The target was the Fusarium heterokaryon incompatibility protein (Het-6OR allele), possibly a single domain of it.

Target sequence: MSDSKDSRLYAPLDRSRRQIRLVEILSTKPKIVCSLTTVSLDEDTEFSAISYLWGDKGKTESITVNGVEQFVTPSLANALEYAPYHWANAFPERDPKSCRLWADALCINQDDDLEKGHQVQLMKFIYPAAEVVFPCLDIEAPSASVY

Starting minibinder sequence: MTEEELLELKAALREKVLEFSRRYFPGAEPDIFLRREPNEDDPDRPRISITIVLRFGNKDDFDDPDDALEFLEYIRKDLKEELKEIVEEFMRER

Structure prediction before any mutation:
């Protein structure tokens, strides 16, 4: 459909076509700028997945998504910053701009309970289809004296 | 922490991650990246950010899609506790 003029960040997904959203990181300095696009999940869809659960801070980091400011957790911002770097190391022969990422906190409209339920059911297909998975963990360390 | 201390910690964590990965997909060769991050909530206890790179695709790691999700949840739950113990022991010895 050619007529999505609404400024909504999350256009509805077509459940019958197993649609998901993927992230393209456009820049990381001075802040993260990225875009979300909708694709149908199939055998030829190329992407990598970010898996993180252990960062529990508030949404204090500003990023730009499809030209719109969004606030995310520091853990997600860190993952978005470094996953393209790690992806490029894994695939040094590919164009770095071809990296596409999936992260549930950004790719799923968290305010839409029906979409959320469907997307959670799709996770069992999303993660095995990813070329690389990036589990990201944050652990508080005891203080070390480094002078 | 010093670069030498980070390398020692990385080696210890890598061994645990490799041991853990072999239980579930023997062909995996995980990679680990560590960063020390400031902790605004407790500046005296910086965070260690750990990124693990797991590659799928060298073989059929999952025959049943439900197993893939269960496996990833199991990694997140068990791996976190084991890595946390390694980090705590490492820092205690310093």
């Amino acid at each position: 459909m050619s007529d999505s003029k609404d400024s909504r960040l999350y256009a509805p997904l077509d459940r019958s076509r197993r649609q998901i959203r993927l992230v393209e990181i456009l820049s990381t300095k001075p802040k993260i700028v990225c875009s979300l696009t909708t694709v149908s999940l199939d055998e030829d869809t190329e992407f990598s997945a970010i898996s993180y659960l252990w960062g529990d801070k508030g949404k204090t980091e500003s990023i730009t998504v499809n030209g719109v400011e969004q606030f995310v957790t520091p853990s997600l911002a860190n993952a978005l910053e470094y996953a393209p770097y790690h992806w490029a190391n894994a695939f040094p022969e590919r164009d770095p701009k071809s990296c596409r990422l999936w992260a549930d906190a950004l790719c799923i409209n968290q305010d839409d309970d029906l979409e959320k339920g469907h997307q959670v059911q799709l996770m069992k297909f999303i993660y095995p289809a990813a070329e690389v998975v990036f589990p990201c963990l944050d652990i508080e360390a005891p203080s070390a004296s480094v002078y | 922490m010093t670069e030498e201390e980070l390398l020692e910690l990385k080696a210890a964590l890598r061994e645990k991650v490799l041991e853990f990965s072999r239980r579930y997909f023997p062909g995996a060769e995980p990679d680990i990246f560590l960063r020390r991050e400031p902790n605004e909530d407790d500046p005296d206890r910086p965070r260690i950010s750990i990124t693990i790179v797991l590659r799928f695709g060298n073989k059929d790691d999952f025959d049943d899609p439900d197993d893939a999700l269960e496996f990833l949840e199991y990694i997140r739950k068990d791996l976190k506790e084991e890595l946390k113990e390694i980090v705590e022991e490492f820092m205690r010895e310093r």

All structures and effects on binding described here were predicted computationally, not measured.

The first trial introduced I48A+E73A into the binder. I48, in the second strand, paired through its backbone with target I139 and lay against A141, whereas E73, in the second helix, had no consistent partner. The pair was expected to hurt binding, and the variant could not be placed reliably. Alanine offers little hydrophobic surface and favors strands less than isoleucine, so I48A was the likelier, though unproven, cause.

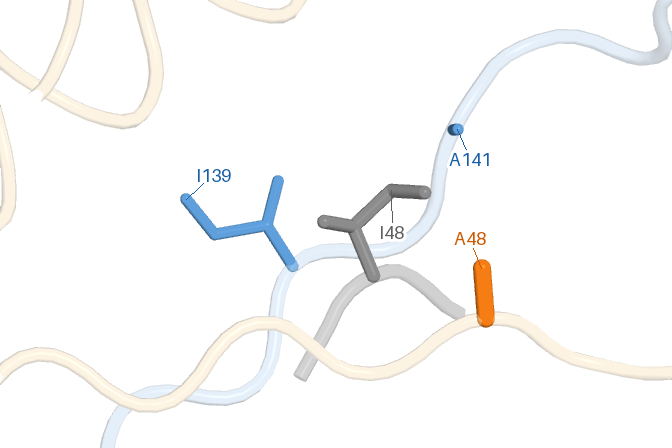
I48A near target I139 and A141, with the variant laid onto the parent's pose (old side chain gray, new orange, target residues blue). In every panel, a dashed line is a polar contact in that particular model; the text counts only contacts that most of the models share.

In R45E+R55I, the binder's strand residue R45 had only grazed target E140 to S143, and its loop residue R55 had rested on target A90. Essentially no change in binding was expected. E45 brushed S143 and A144, and I55 met H86 and F134. The pose shifted, bringing more of the second helix against the target but separating binder I52 from target P135, so gains and losses may have cancelled.

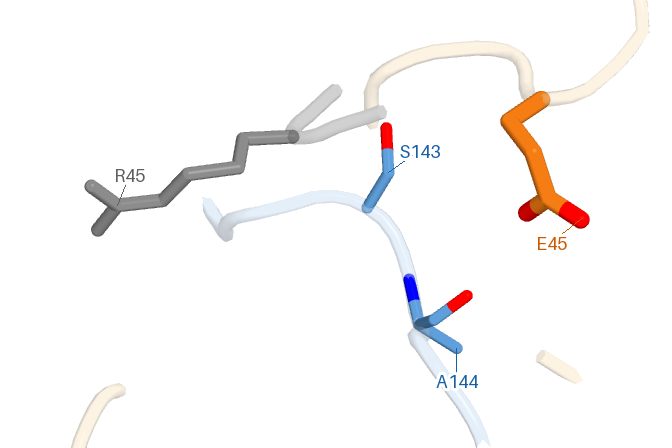
R45E near target S143 and A144, with the old binder laid onto the new pose.

R76M+K80V altered the binder's second helix, where R76 had leaned on target L53 and K80 on W54. This was expected to hurt. No dependable pose emerged, leaving it unclear whether the loss of charge, the shorter reach or valine's poor fit in helices was responsible.

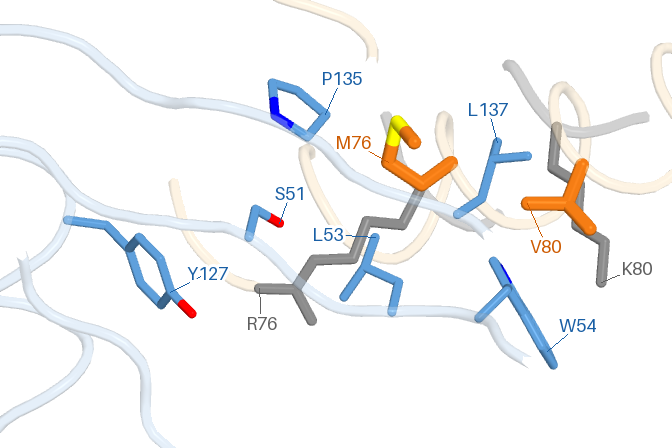
R76M+K80V near target L53, W54 and L137.

R55H+R76M replaced the binder arginines touching target A90 and L53, respectively. The expected effect was harmful, again with no trustworthy pose. Methionine at 76 was common to this trial and the last, which cast suspicion on it, although it was never tested alone.

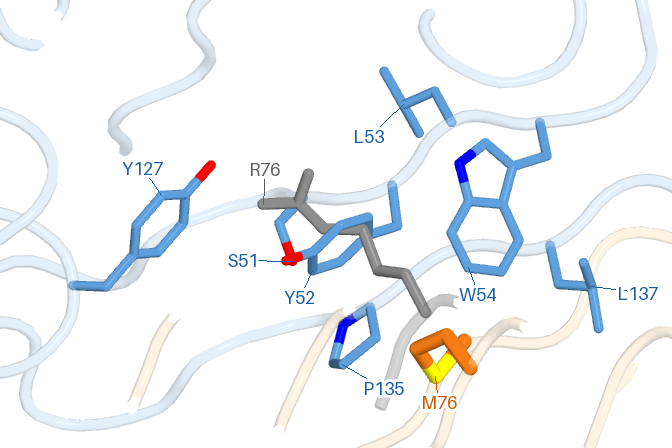
R76M near target S51, Y52 and L53.

Next came P65D+L69F. The binder's loop residue P65 had sat against target K124 and F125, and L69, in the second helix, against K124. Binding was expected to suffer, and the arrangement of the complex became uncertain. Exchanging a rigid, nonpolar proline for a charged residue beside F125 may have been costly, but the phenylalanine could also have contributed.

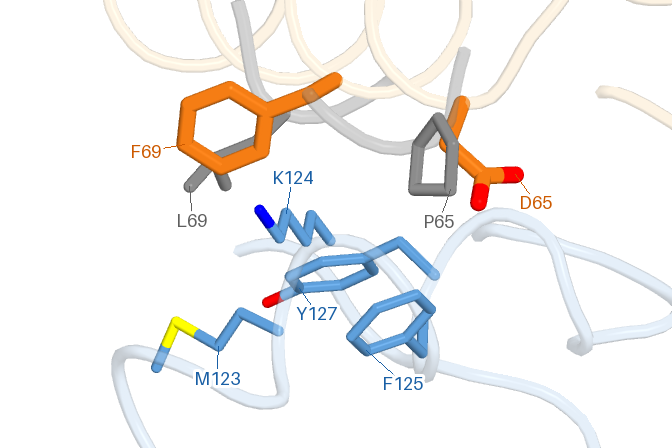
P65D+L69F near target M123, K124, F125 and Y127.

P46S+L69Y revisited binder L69, the neighbor of target K124, and replaced P46, a second-strand residue whose backbone bonded to target A141. The combination was expected neither to help nor to hurt. S46 kept that bond, binder D44 gained backbone pairing with target S143, and Y69 touched M123 as well as K124. An aromatic ring could thus fit at 69, pointing tentatively to P65D in the previous trial.

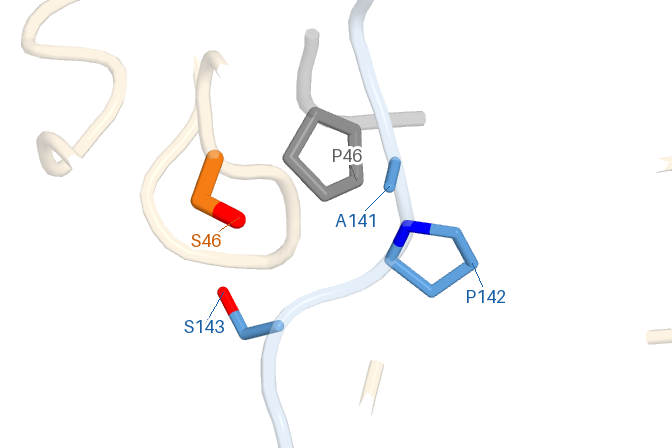
P46S near target A141, P142 and S143.

P46Y+R55L changed the binder proline paired with target A141 and the arginine resting on A90. Expected binding stayed about level. Y46 preserved the pairing and lay against S143, D44 again bonded to S143, and L55 contacted V132. Both aliphatic replacements at 55 had now been tolerated, suggesting that its charge was dispensable.

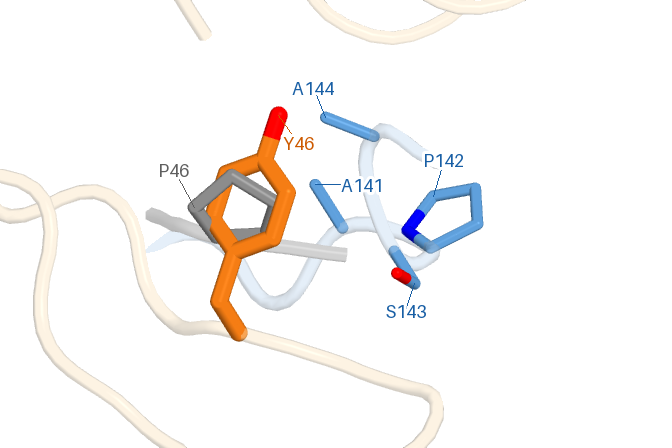
P46Y near target A141, S143 and A144.

In P46I+L72K, the same proline, bonded to target A141, was replaced along with binder L72, which lay against Y127 from the second helix. No appreciable effect was expected. I46 retained the backbone bond and touched S143, while K72 formed a salt bridge with target D104 and met M123. That bridge may merely have offset lost hydrophobic contacts, including the one between binder L69 and target K124.

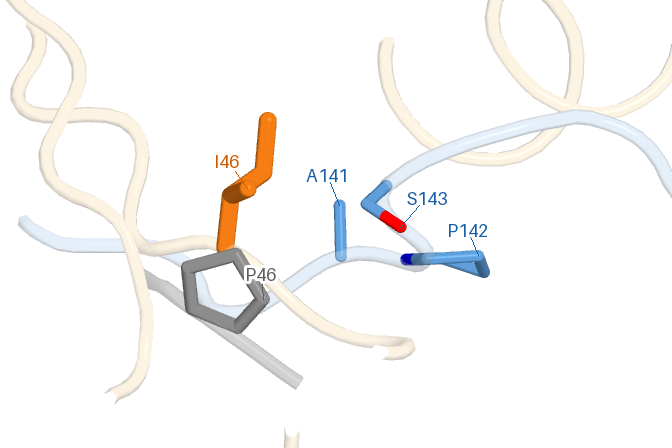
P46I near target A141, P142 and S143.

F33W+P46Q combined another replacement of the partner of target A141 with one in the binder's first strand, where F33 had faced target H86. This too was expected to leave binding much as it was. W33 reached Y85 as well as H86, and Q46 added hydrogen bonds with P142 and S143, while binder N39 lost its bond to target E140. Extra bonds at this end of the strand seemed to bring little, perhaps because they competed with water.

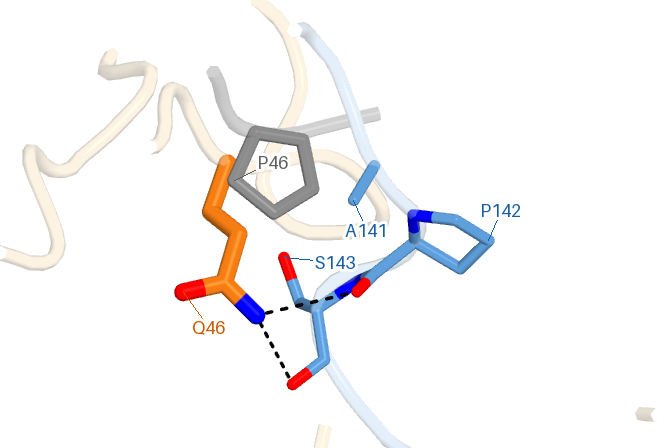
P46Q near target A141, P142 and S143.

P46L+K80Y followed, replacing the binder proline bonded to target A141 and the helix lysine beside W54. The pair was expected to help, and the variant became the parent. Y80 lay across target L137 and I139, a nonpolar surface well suited to an aromatic ring. L46 kept the usual backbone bond, and D44 paired with S143, as it had with every replacement of P46. Since those earlier variants had been neutral, the tyrosine was the more plausible source of the gain, although it was not isolated.

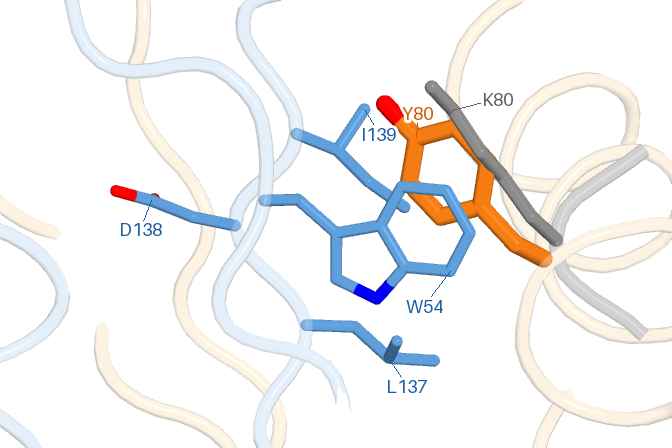
K80Y near target W54, L137 and I139.

On this parent, F56V+L83I altered a binder loop residue that covered target Y127 and V133 and a helix residue that skimmed L137 and I139. The substitutions were expected to hurt. V56 touched V132 instead, I83 had no stable contact, and binder I52 lost both its backbone bond and its packing with target P135. The large ring at 56 had probably helped hold the adjoining strand in place.

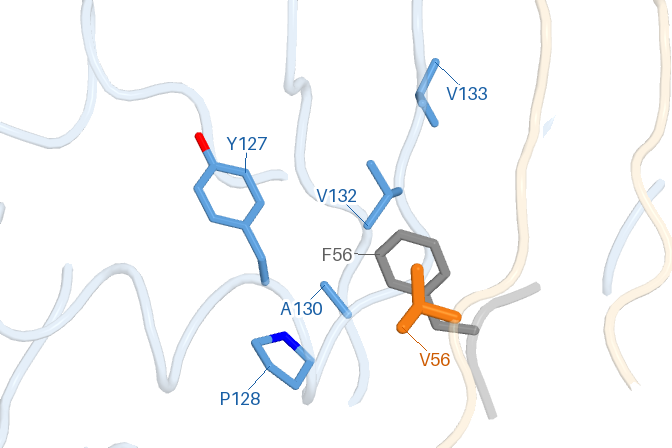
F56V near target Y127, V132 and V133.

F33L+E73D involved binder F33, now against target Y85 and H86, and E73, still without a regular partner. Little difference in binding was expected. L33 touched H86 alone and D73 remained unengaged, suggesting that position 33 did not need an aromatic ring.

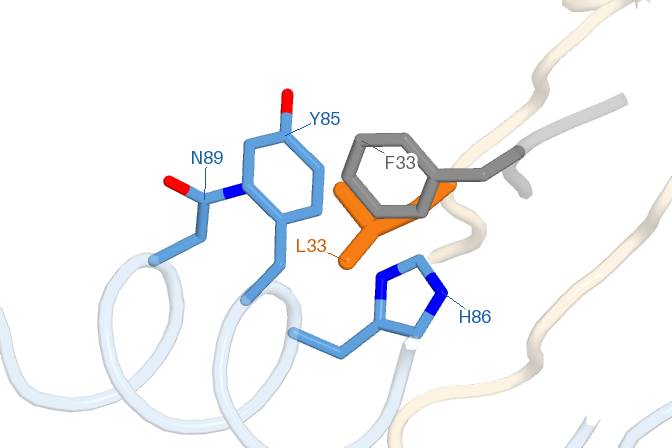
F33L near target Y85, H86 and N89.

Both substitutions of I75Y+L83K fell in the binder's second helix, where I75 had rested on target P135 and L83 had lightly touched L137 and I139. They were expected to hurt greatly. Y75 found no lasting contact, K83 only grazed L137, and binder K84 parted from target I139. Tyrosine may have been too bulky for the space beside P135, and lysine may have brought charge into a nonpolar region. Position 83 had also changed in the harmful F56V+L83I pair, so its leucine may have mattered more than its faint contacts implied.

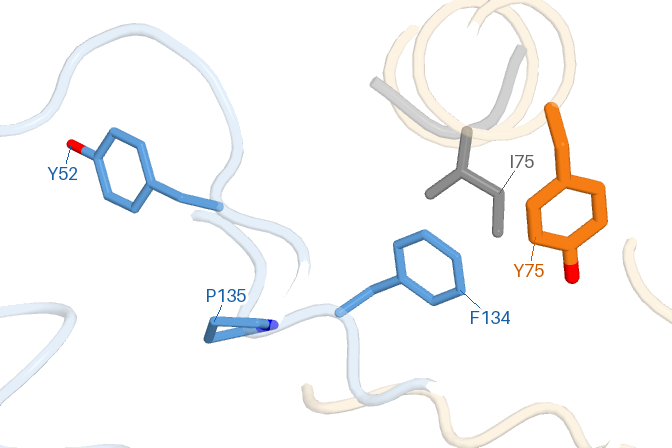
I75Y near target Y52, F134 and P135.

F33E+S49F changed both binder strands. F33 had contacted target Y85 and H86, and S49 had hydrogen-bonded to N78 and D138. This pair was expected to help greatly and was carried forward as the parent. E33 formed hydrogen bonds with target H86 and N89, while F49 lay against the serine's former partners. Glutamate plausibly supplied polar groups that phenylalanine, tryptophan and leucine could not offer the histidine and asparagine, and the ring at 49 probably buried more surface than serine. Their separate contributions remained unknown.

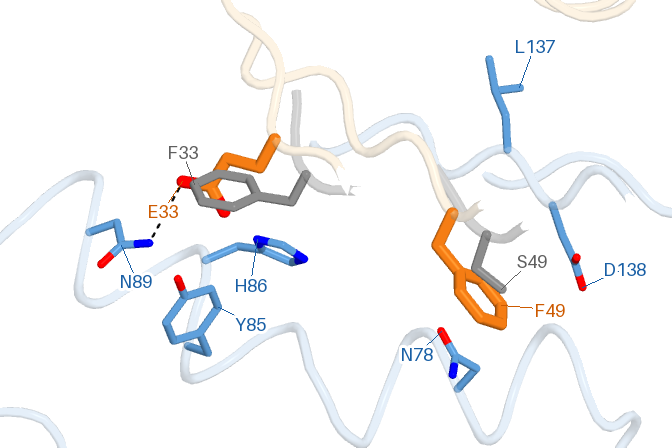
F33E+S49F near target N78, H86, N89 and D138.

In I48F+R76H, the binder's strand residue I48 had been paired with target I139, while the helix residue R76 had hydrogen-bonded to S51 and touched L53. The substitutions were expected to help, and both were retained. F48 kept the backbone pairing. H76 bonded to both the side chain and backbone of target S51 and nestled among Y52, L53, P135 and L137. A compact, polar ring appeared to suit this site, offering packing together with hydrogen bonding that methionine largely lacks, though F48 may have shared in the gain.

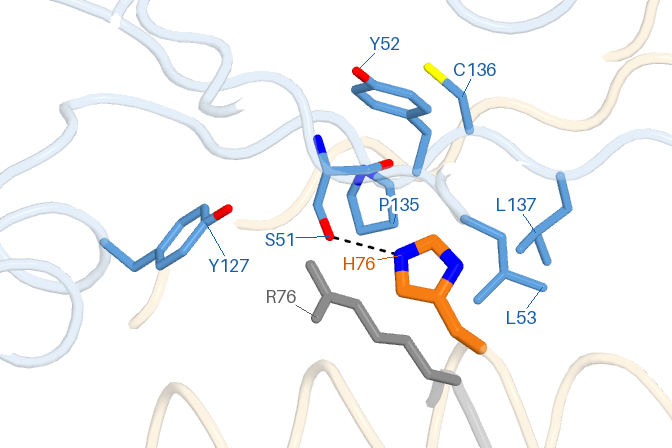
R76H near target S51, Y52, L53, P135 and L137.

This variant was the best overall. It carried F33E+P46L+I48F+S49F+R76H+K80Y, had a confidently modelled interface, and was predicted to bind far better than the starting design.

Final sequence: MTEEELLELKAALREKVLEFSRRYFPGAEPDIELRREPNEDDPDRLRFFITIVLRFGNKDDFDDPDDALEFLEYIHKDLYEELKEIVEEFMRER

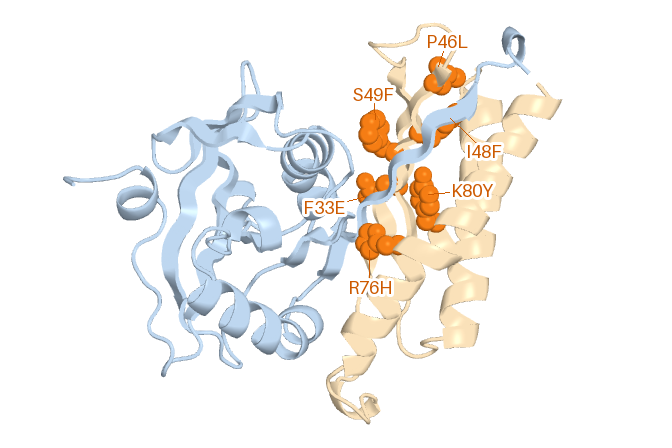
The final complex, with the target pale blue, the binder pale orange and the side chains that differ from the start as orange spheres.

Taken together, the predictions favored a binder that laid a strand along the target's own, with binder positions 46, 48, 50, 52 and 54 pairing through their backbones with target A141, I139, L137, P135 and V133. Position 46 accepted varied side chains, whereas 48 did best with a large hydrophobic one. On one side of this strand, the preferred designs presented glutamate at 33 to target H86 and N89 and phenylalanine at 49 to N78 and D138. On the other, they placed histidine at 76 beside target S51 and tyrosine at 80 over L137 and I139, while keeping phenylalanine at 56, proline at 65, isoleucine at 75 and leucine at 83.

The predictions disfavored variants that shrank binder residue 48 or 56, put aspartate at 65 or methionine at 76, or combined tyrosine at 75 with lysine at 83, although each warning rested on paired substitutions. Further contacts around target S143 offered little by themselves. The expected gains came with rings covering the surface beside the paired strands and with polar side chains matched to nearby target partners.